# Editing a minibinder against a bacterial Fis family transcriptional regulator

The starting design was an 80-residue minibinder that laid two helices against its target, a bacterial Fis family transcriptional regulator. All structures and binding effects described here were predicted by computer, not measured at the bench.

Target sequence: MLDPISMVVTALVTGAAAALKPTAEQAIKDAYAGLKELIQRKYERVNIKALEEKPKSKPRQDSVREDLEETDVGQDEEVLRQAQVLLQAIEKQAPEVAGEVGVKLEDIKGGAALRIQDIIASGTGVDVKNAEIQGDIDIKQVRSGQTNNPPK

Starting binder sequence: SGARQRQIRQLQELLPEVQDSKQHYFEYAEQVAGYVRQAARAGDRPTFRMLTAKRGRAKQNHREYAALEQIILAYLALLQ

A model of the two together, with the target as the first chain:
């Protein structure tokens, strides 16, 4: 079971991905619109617009989570109930959406750095210039918390 | 070679994701800066301190994605 803030984030992410499709079921559209309007009215610093532009963007998901963490939304029964209504509608009518948007909410900065390193490593036999670029990637890994050698 | 071509494709696919993340955190930092100014005008010191830290995190994220972008561009230039 998701904690309350994670549930609201998941509802907004999957809701934005599901409800804004041209073919979206009306129940999903209505439930998403209700949740969005409720949050915008009660918690004005929560910016849903950036998420709606690109629901699959982990940084945009993370920013909405940061916005919500500043609020008492985790104790707001009205918002939590509406989020559950939306999630149930998505589960019933568009269950594939969760997989499409990658709603595990993992740290993408470390993941992107690792993907770059994996891409580069697949071309074994690289020269000195690749070693210089690899040094820059190691700095990013330190900033993502993978080593004890923090950047200056 | 086949390995080099795969590396190019993978980096080309990753680049727009990194660029979008960089731009997002630039815009998010600007949005939060607006809220920092509102809290300062209101004299709301706890909110000002919280939002100032939030702005700092957003700016750091922007810098990190900008650095990742430069790394990708450097490797693409090397491989092509």
């Amino acid at each position: 079971m998701l904690d309350p803030i994670s549930m609201v984030v998941t509802a907004l992410v999957t809701g934005a991905a599901a409800a804004l499709k041209p073919t979206a079921e009306q129940a999903i559209k209505d439930a998403y619109a209700g949740l969005k309007e409720l949050i915008q009215r009660k918690y004005e610093r929560v910016n849903i617009k950036a998420l709606e532009e690109k629901p699959k963007s982990k940084p945009r998901q993370d920013s909405v989570r940061e916005d919500l963490e500043e609020t008492d939304v985790g104790q707001d029964e009205e918002v939590l109930r509406q989020a559950q209504v939306l999630l149930q509608a998505i589960e019933k009518q568009a269950p594939e959406v969760a997989g499409e948007v990658g709603v595990k909410l993992e740290d993408i900065k470390g993941g992107a750095a690792l993907r770059i390193q994996d891409i580069i490593a697949s071309g074994t036999g690289v020269d000195v210039k690749n070693a210089e670029i690899q040094g820059d990637i190691d700095i990013k890994q330190v900033r993502s918390g993978q080593t004890n050698n923090p950047p200056k | 070679s086949g390995a080099r071509q795969r590396q190019i494709r993978q980096l080309q696919e990753l680049l727009p994701e990194v660029q979008d993340s960089k731009q997002h955190y630039f815009e998010y930092a600007e949005q939060v800066a607006g809220y920092v100014r509102q809290a300062a005008r209101a004299g709301d010191r706890p909110t000002f301190r919280m939002l100032t830290a939030k702005r700092g995190r957003a700016k750091q994220n922007h810098r990190e994605y900008a650095a990742l972008e430069q790394i990708i561009l450097a490797y693409l230039a090397l491989l092509q």

Binder helix 1 ran along the target's helical residues P59, R60, S63 and D67 and reached loop residues R45, N47 and K54. Helix 2 presented basic side chains to the target's acidic E66, D67 and E70. Both helices also touched a second, largely hydrophobic patch around target I116, I119 and I120. Each variant was made from the current lead, initially this design, and compared with it. Edits always refer to binder residues.

## L14->V and D20->A

In helix 1, L14 rested on target I116, while D20 formed salt bridges with target K54 and R60. Replacing them with valine and alanine brought a large predicted loss, and no reliable pose emerged. Alanine cannot pair with a charge, and valine is shorter and less suited to helices than leucine, so either edit could have been responsible.

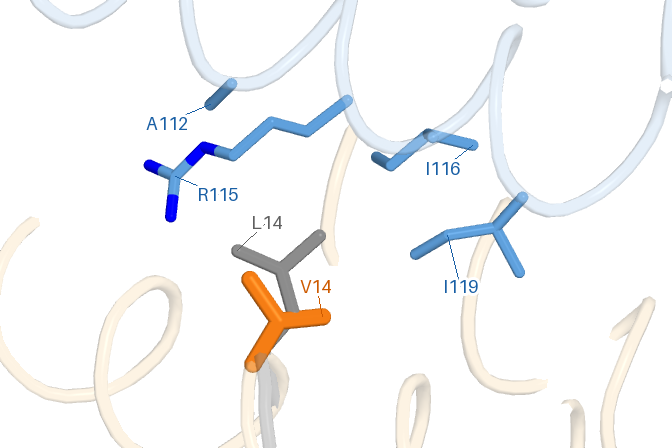
L14->V overlaid on the earlier pose near target R115, I116 and I119, with the old side chain gray, the new one orange and target residues blue. The close-ups each come from a single predicted structure, whose polar contacts are dashed; the description keeps to bonds found in a majority of the models.

## R57->Y and I72->Y

Tyrosine replaced two helix 2 residues: R57, which paired with target E66, and I72, which lay against target I116. The variant underperformed badly in silico and could not be placed with confidence. Losing the positive charge or crowding the hydrophobic contact might explain this.

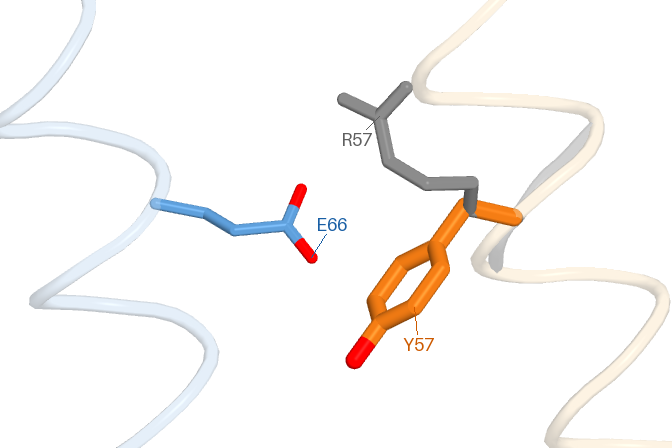
R57->Y overlaid on the earlier pose beside target E66.

## K54->H

The binder's K54, in helix 2, lay against target E66 and E70 and formed salt bridges with D67 and E70. The predicted effect of histidine was strongly negative, leaving no dependable pose. Shorter and mostly uncharged, histidine probably could not serve this acidic cluster as lysine had.

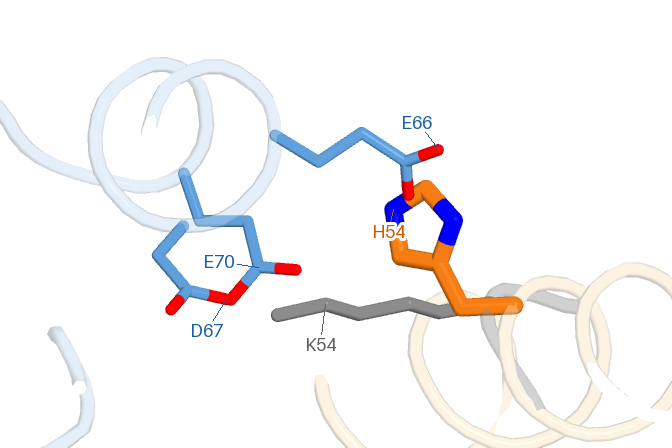
K54->H overlaid on the earlier pose among target E66, D67 and E70.

## H24->Y

H24, in helix 1, sat against target P59 and R60 and hydrogen-bonded to S63. With tyrosine there, the binder was far less likely to bind, by the model, and its position became uncertain. The site may need histidine's particular combination of a compact ring and well-placed hydrogen-bonding atoms.

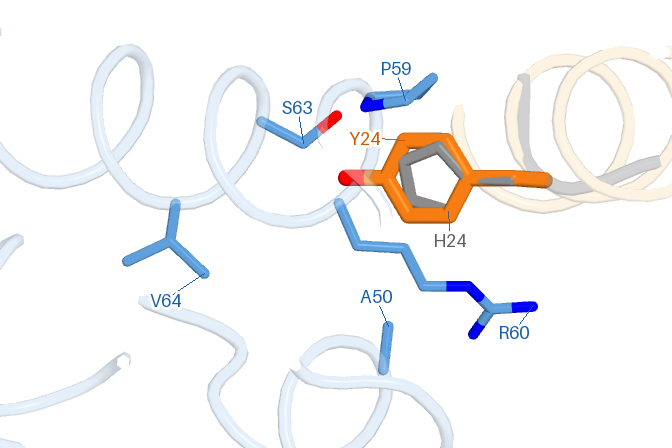
H24->Y overlaid on the earlier pose near target P59, R60 and S63.

## R57->H

This edit changed only R57, the helix 2 partner of target E66. The variant was inferior by the score. The pose shifted, and H57 made no lasting target contact. Like tyrosine, histidine lacks arginine's dependable positive charge, which suggests that the salt bridge mattered.

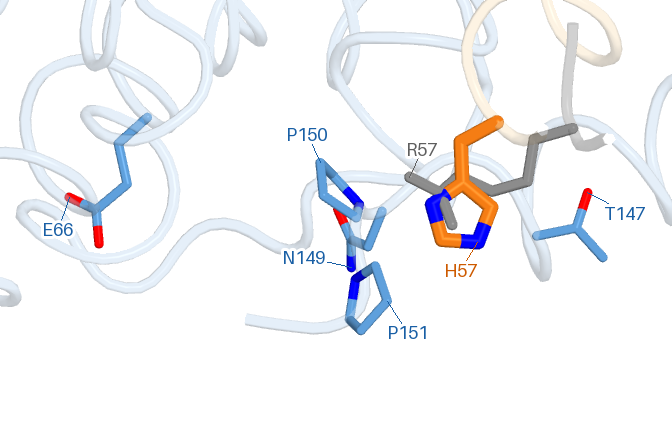
R57->H with target E66, T147 and N149 to P151.

## D20->Q and A74->G

D20 paired with target K54 and R60, whereas A74, in helix 2, had no regular target contact. Glutamine and glycine together produced a large predicted loss, with no trustworthy pose. Glutamine removed the negative charge, as alanine had, but glycine may also have loosened the helix.

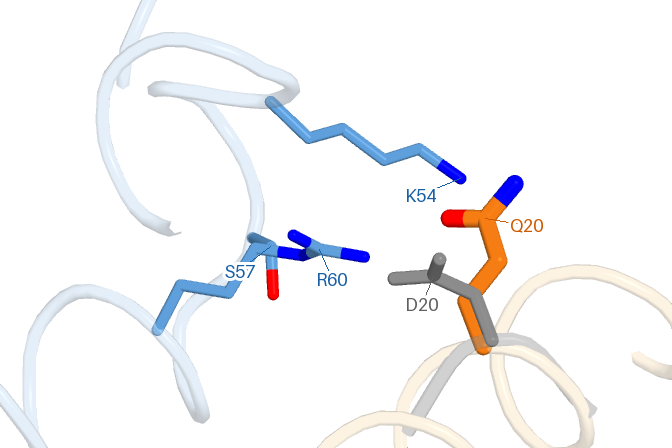
D20->Q overlaid on the earlier pose near target K54, S57 and R60.

## Y35->F

Y35, in helix 1, leaned on target loop residue R45. Removing its hydroxyl gave a predicted gain, and this variant became the current lead. The pose shifted, F35 stayed on R45, and binder L51 joined it there. A less polar ring may have allowed snugger packing around the arginine's long side chain.

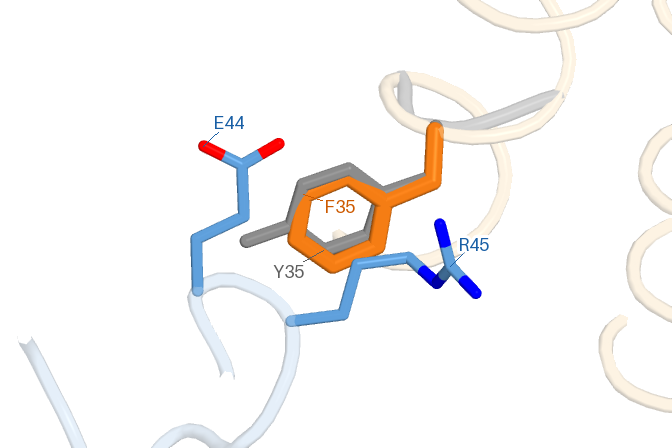
Y35->F beside target E44 and R45, with the old binder overlaid on the new pose.

## H24->E and M50->Y

H24 touched target P59, R60 and S63, and M50, in helix 2, lay on target E70. The variant carrying glutamate and tyrosine fell far below the current lead by the score.

In a shifted pose, E24 touched only P59, while Y50 met target R45 and hydrogen-bonded to D67. Binder Y25 gained a hydrogen bond to target D62, but D20 lost its salt bridges and Y28 its bond to the target S63 backbone. The new contacts apparently did not make up for the old network, though neither edit could be blamed alone.

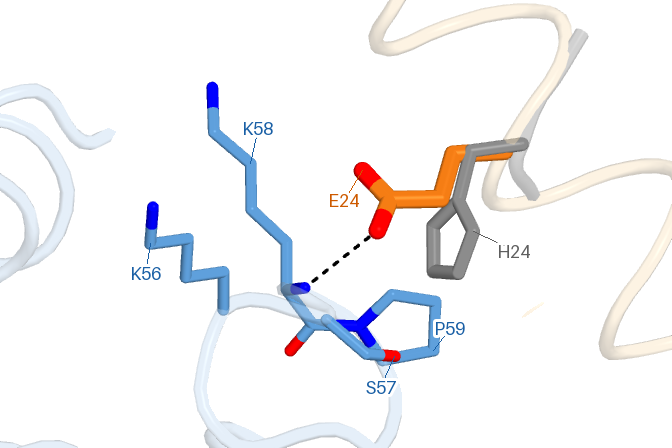
H24->E near target K56, S57, K58 and P59, with the old binder overlaid on the new pose.

## F35->V and L78->Q

F35 rested on target R45, and L78, near the end of helix 2, had no persistent target contact. Valine and glutamine made binding much less likely, by the model, and no convincing pose was found. Valine may have been too small to cover R45, although glutamine could also have disturbed the binder's own packing.

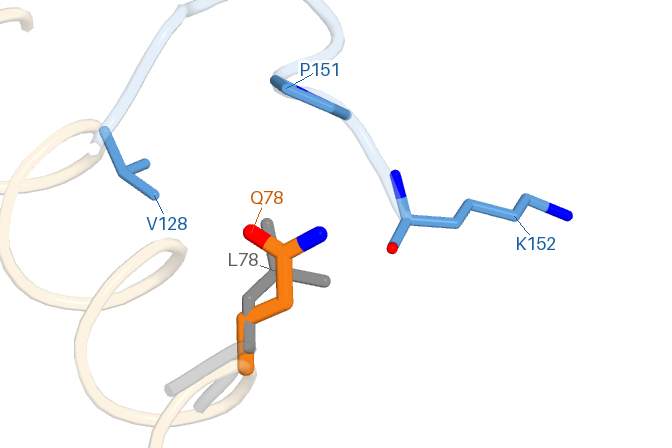
L78->Q overlaid on the earlier pose near target V128, P151 and K152.

## Q31->R

Q31, in helix 1, lay against target loop residue N47 and hydrogen-bonded to it. The predicted effect of arginine was negative. In the shifted pose, R31 still touched N47 but made no hydrogen bond, so in this setting the longer side chain seemed to give up a polar contact without replacing it.

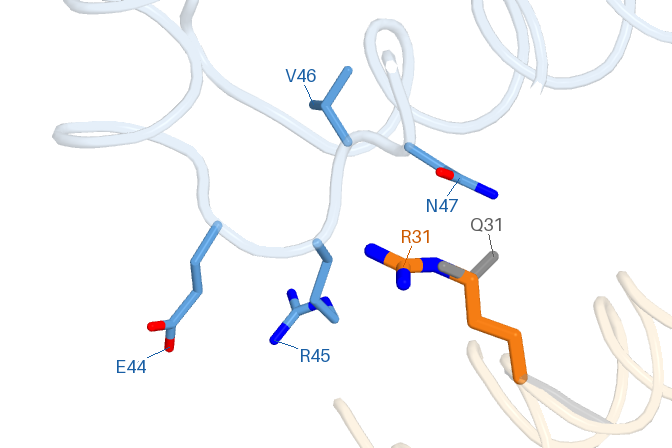
Q31->R beside target E44 to N47, with the old binder overlaid on the new pose.

## L14->F and L51->P

In the current lead, L14 only grazed target R115, while L51, in helix 2, lay on target R45. With phenylalanine and proline, the variant underperformed severely in silico and had no well-defined pose. Proline breaks a helix's backbone hydrogen bonding and was the likelier cause, but the edits were not separated.

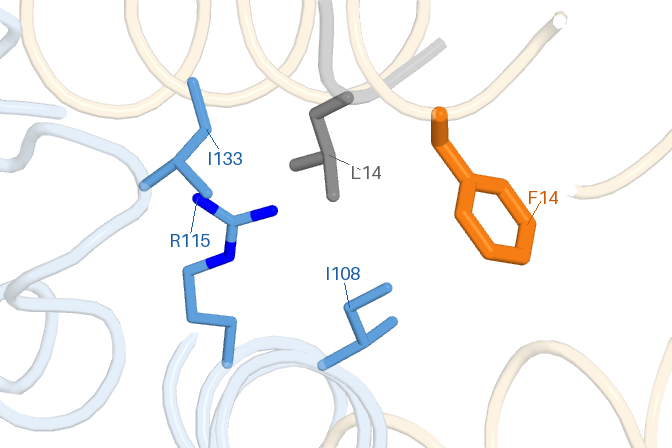
L14->F overlaid on the earlier pose near target I108, R115 and I133.

## E17->Y and H24->W

In helix 1, E17 touched target I108, and H24 held its place against P59, R60 and S63. Introducing tyrosine and tryptophan led to a large predicted loss and left the pose unresolved. Tryptophan may have fitted position 24 as poorly as tyrosine appeared to, though the edit at 17 could have contributed.

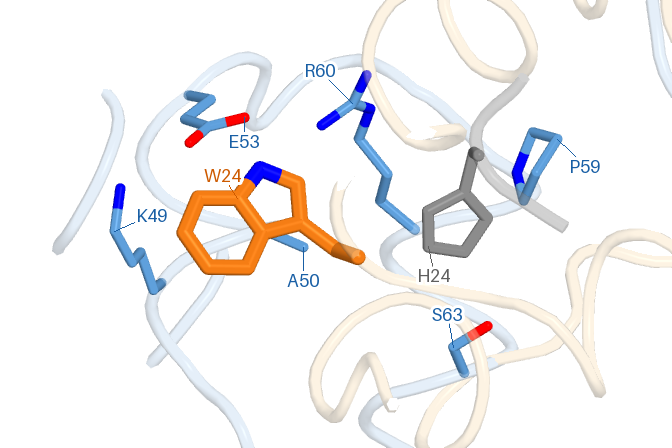
H24->W overlaid on the earlier pose near target A50, P59, R60 and S63.

## Y65->F

Y65, in helix 2, brushed target P59 and K109. Its phenylalanine variant was inferior by the score. The pose shifted and F65 settled against target P59, I108 and K109, so the contacts offered no clear explanation. The same hydroxyl removal that had helped at position 35 did not help here.

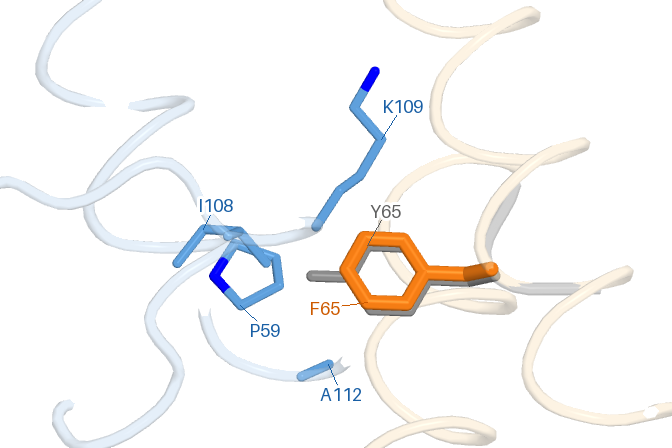
Y65->F near target P59, I108 and K109, with the old binder overlaid on the new pose.

## Y28->R and Q31->R

Y28, in helix 1, lay on target S63 and D67, hydrogen-bonding to D67 and to the S63 backbone. Q31 bonded to target N47. With arginine at both positions, the variant outperformed the current lead in silico and replaced it.

The pose shifted. R28 kept the S63 backbone bond and formed salt bridges with target E66 and D67, while R31 touched N47 and bonded to the backbone of target E44 and R45. Because Q31->R alone had been unfavorable, adding Y28->R made the difference, probably by bringing positive charge to the acidic cluster. Whether R31 helped alongside it remained open, since Y28->R was not tried alone.

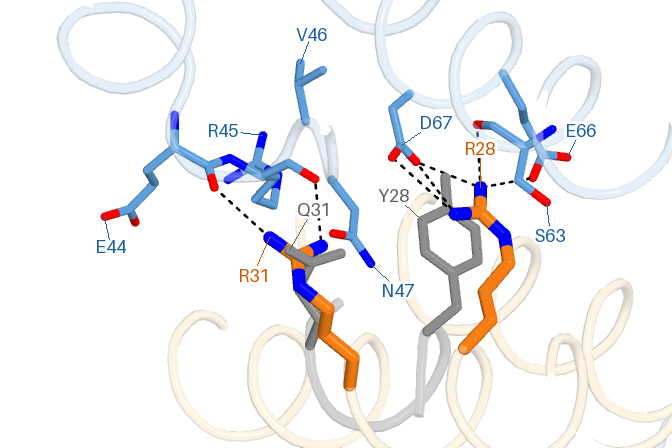
Y28->R and Q31->R with target E44 to N47, S63, E66 and D67.

## S21->L and A67->H

S21, in helix 1, sat against target P59, and A67, in helix 2, made no consistent target contact. The predicted effect of leucine and histidine was sharply negative. The binder took a different pose, with L21 on target Q88 and K92 and H67 on V142. Leucine may have been too bulky beside P59, though histidine could also have driven the move.

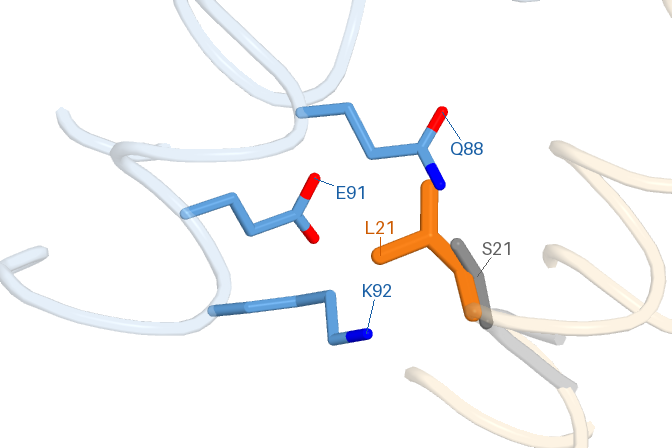
S21->L near target Q88, E91 and K92, with the old binder overlaid on the new pose.

## S21->T and R63->P

Here threonine replaced S21, the neighbor of target P59, and proline replaced R63, a helix 2 residue without a stable target contact. The result was a predicted loss. In a shifted pose, T21 stayed on P59 and P63 remained unengaged, while binder I71 and I72 gained contacts with target I137 and I116. Proline may have distorted the helix, but a cost from threonine's extra methyl group could not be excluded.

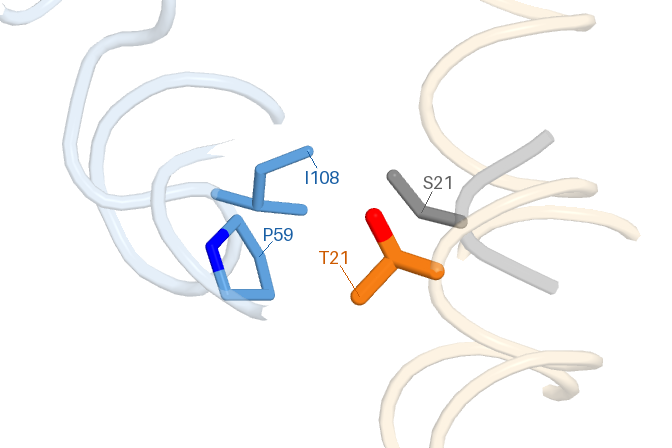
S21->T beside target P59 and I108.

## E64->D and Y75->R

In helix 2, E64 formed a salt bridge with target K109, and Y75 just reached target V126. With aspartate and arginine, the variant was superior by the score and became the current lead. The pose shifted, and neither new residue held a steady target contact. The contacts therefore did not explain the gain, and neither edit could be credited separately.

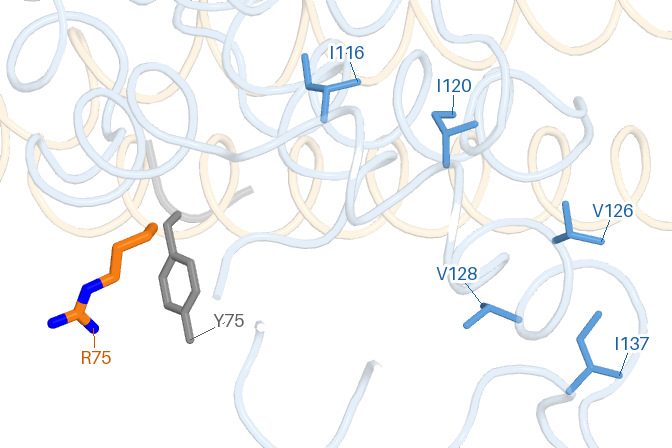
Y75->R near target I116, I120, V126, V128 and I137.

## The final design

The best design carried Y35->F, Y28->R, Q31->R, E64->D and Y75->R, and it far outperformed the starting design in silico.

Final binder sequence: SGARQRQIRQLQELLPEVQDSKQHYFERAERVAGFVRQAARAGDRPTFRMLTAKRGRAKQNHRDYAALEQIILARLALLQ

Its confidently predicted interface lay between target E44 and E70 and no longer included the patch around I116. Binder E17 now paired with target K54, and D20 with target R60.

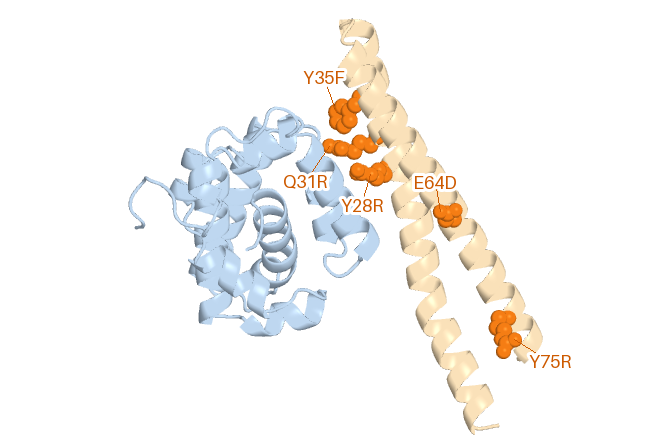
The whole final complex, with the target pale blue, the binder pale orange and side chains that differ from the start as orange spheres.

## What this target wants from a binder

The predictions favor long, positively charged side chains at binder positions 28, 54 and 57, facing target E66, D67 and E70, with M50 resting on E70. Acidic residues at 17 and 20 complement target K54 and R60, though their individual worth was not isolated. Around target P59, the favored arrangement is a small serine at 21, tyrosine at 25 and histidine at 24, which also bonds to S63. At the target loop, F35 and L51 supply nonpolar packing against R45, and R31 bonds to the backbone, an edit supported only in company with R28.

The predictions argue against histidine at 54 or 57, tyrosine at 24 and phenylalanine at 65. With less certainty, because these edits came in pairs, they also discourage other replacements of H24, neutralizing D20, enlarging S21, shrinking F35 and putting proline or glycine into helix 2.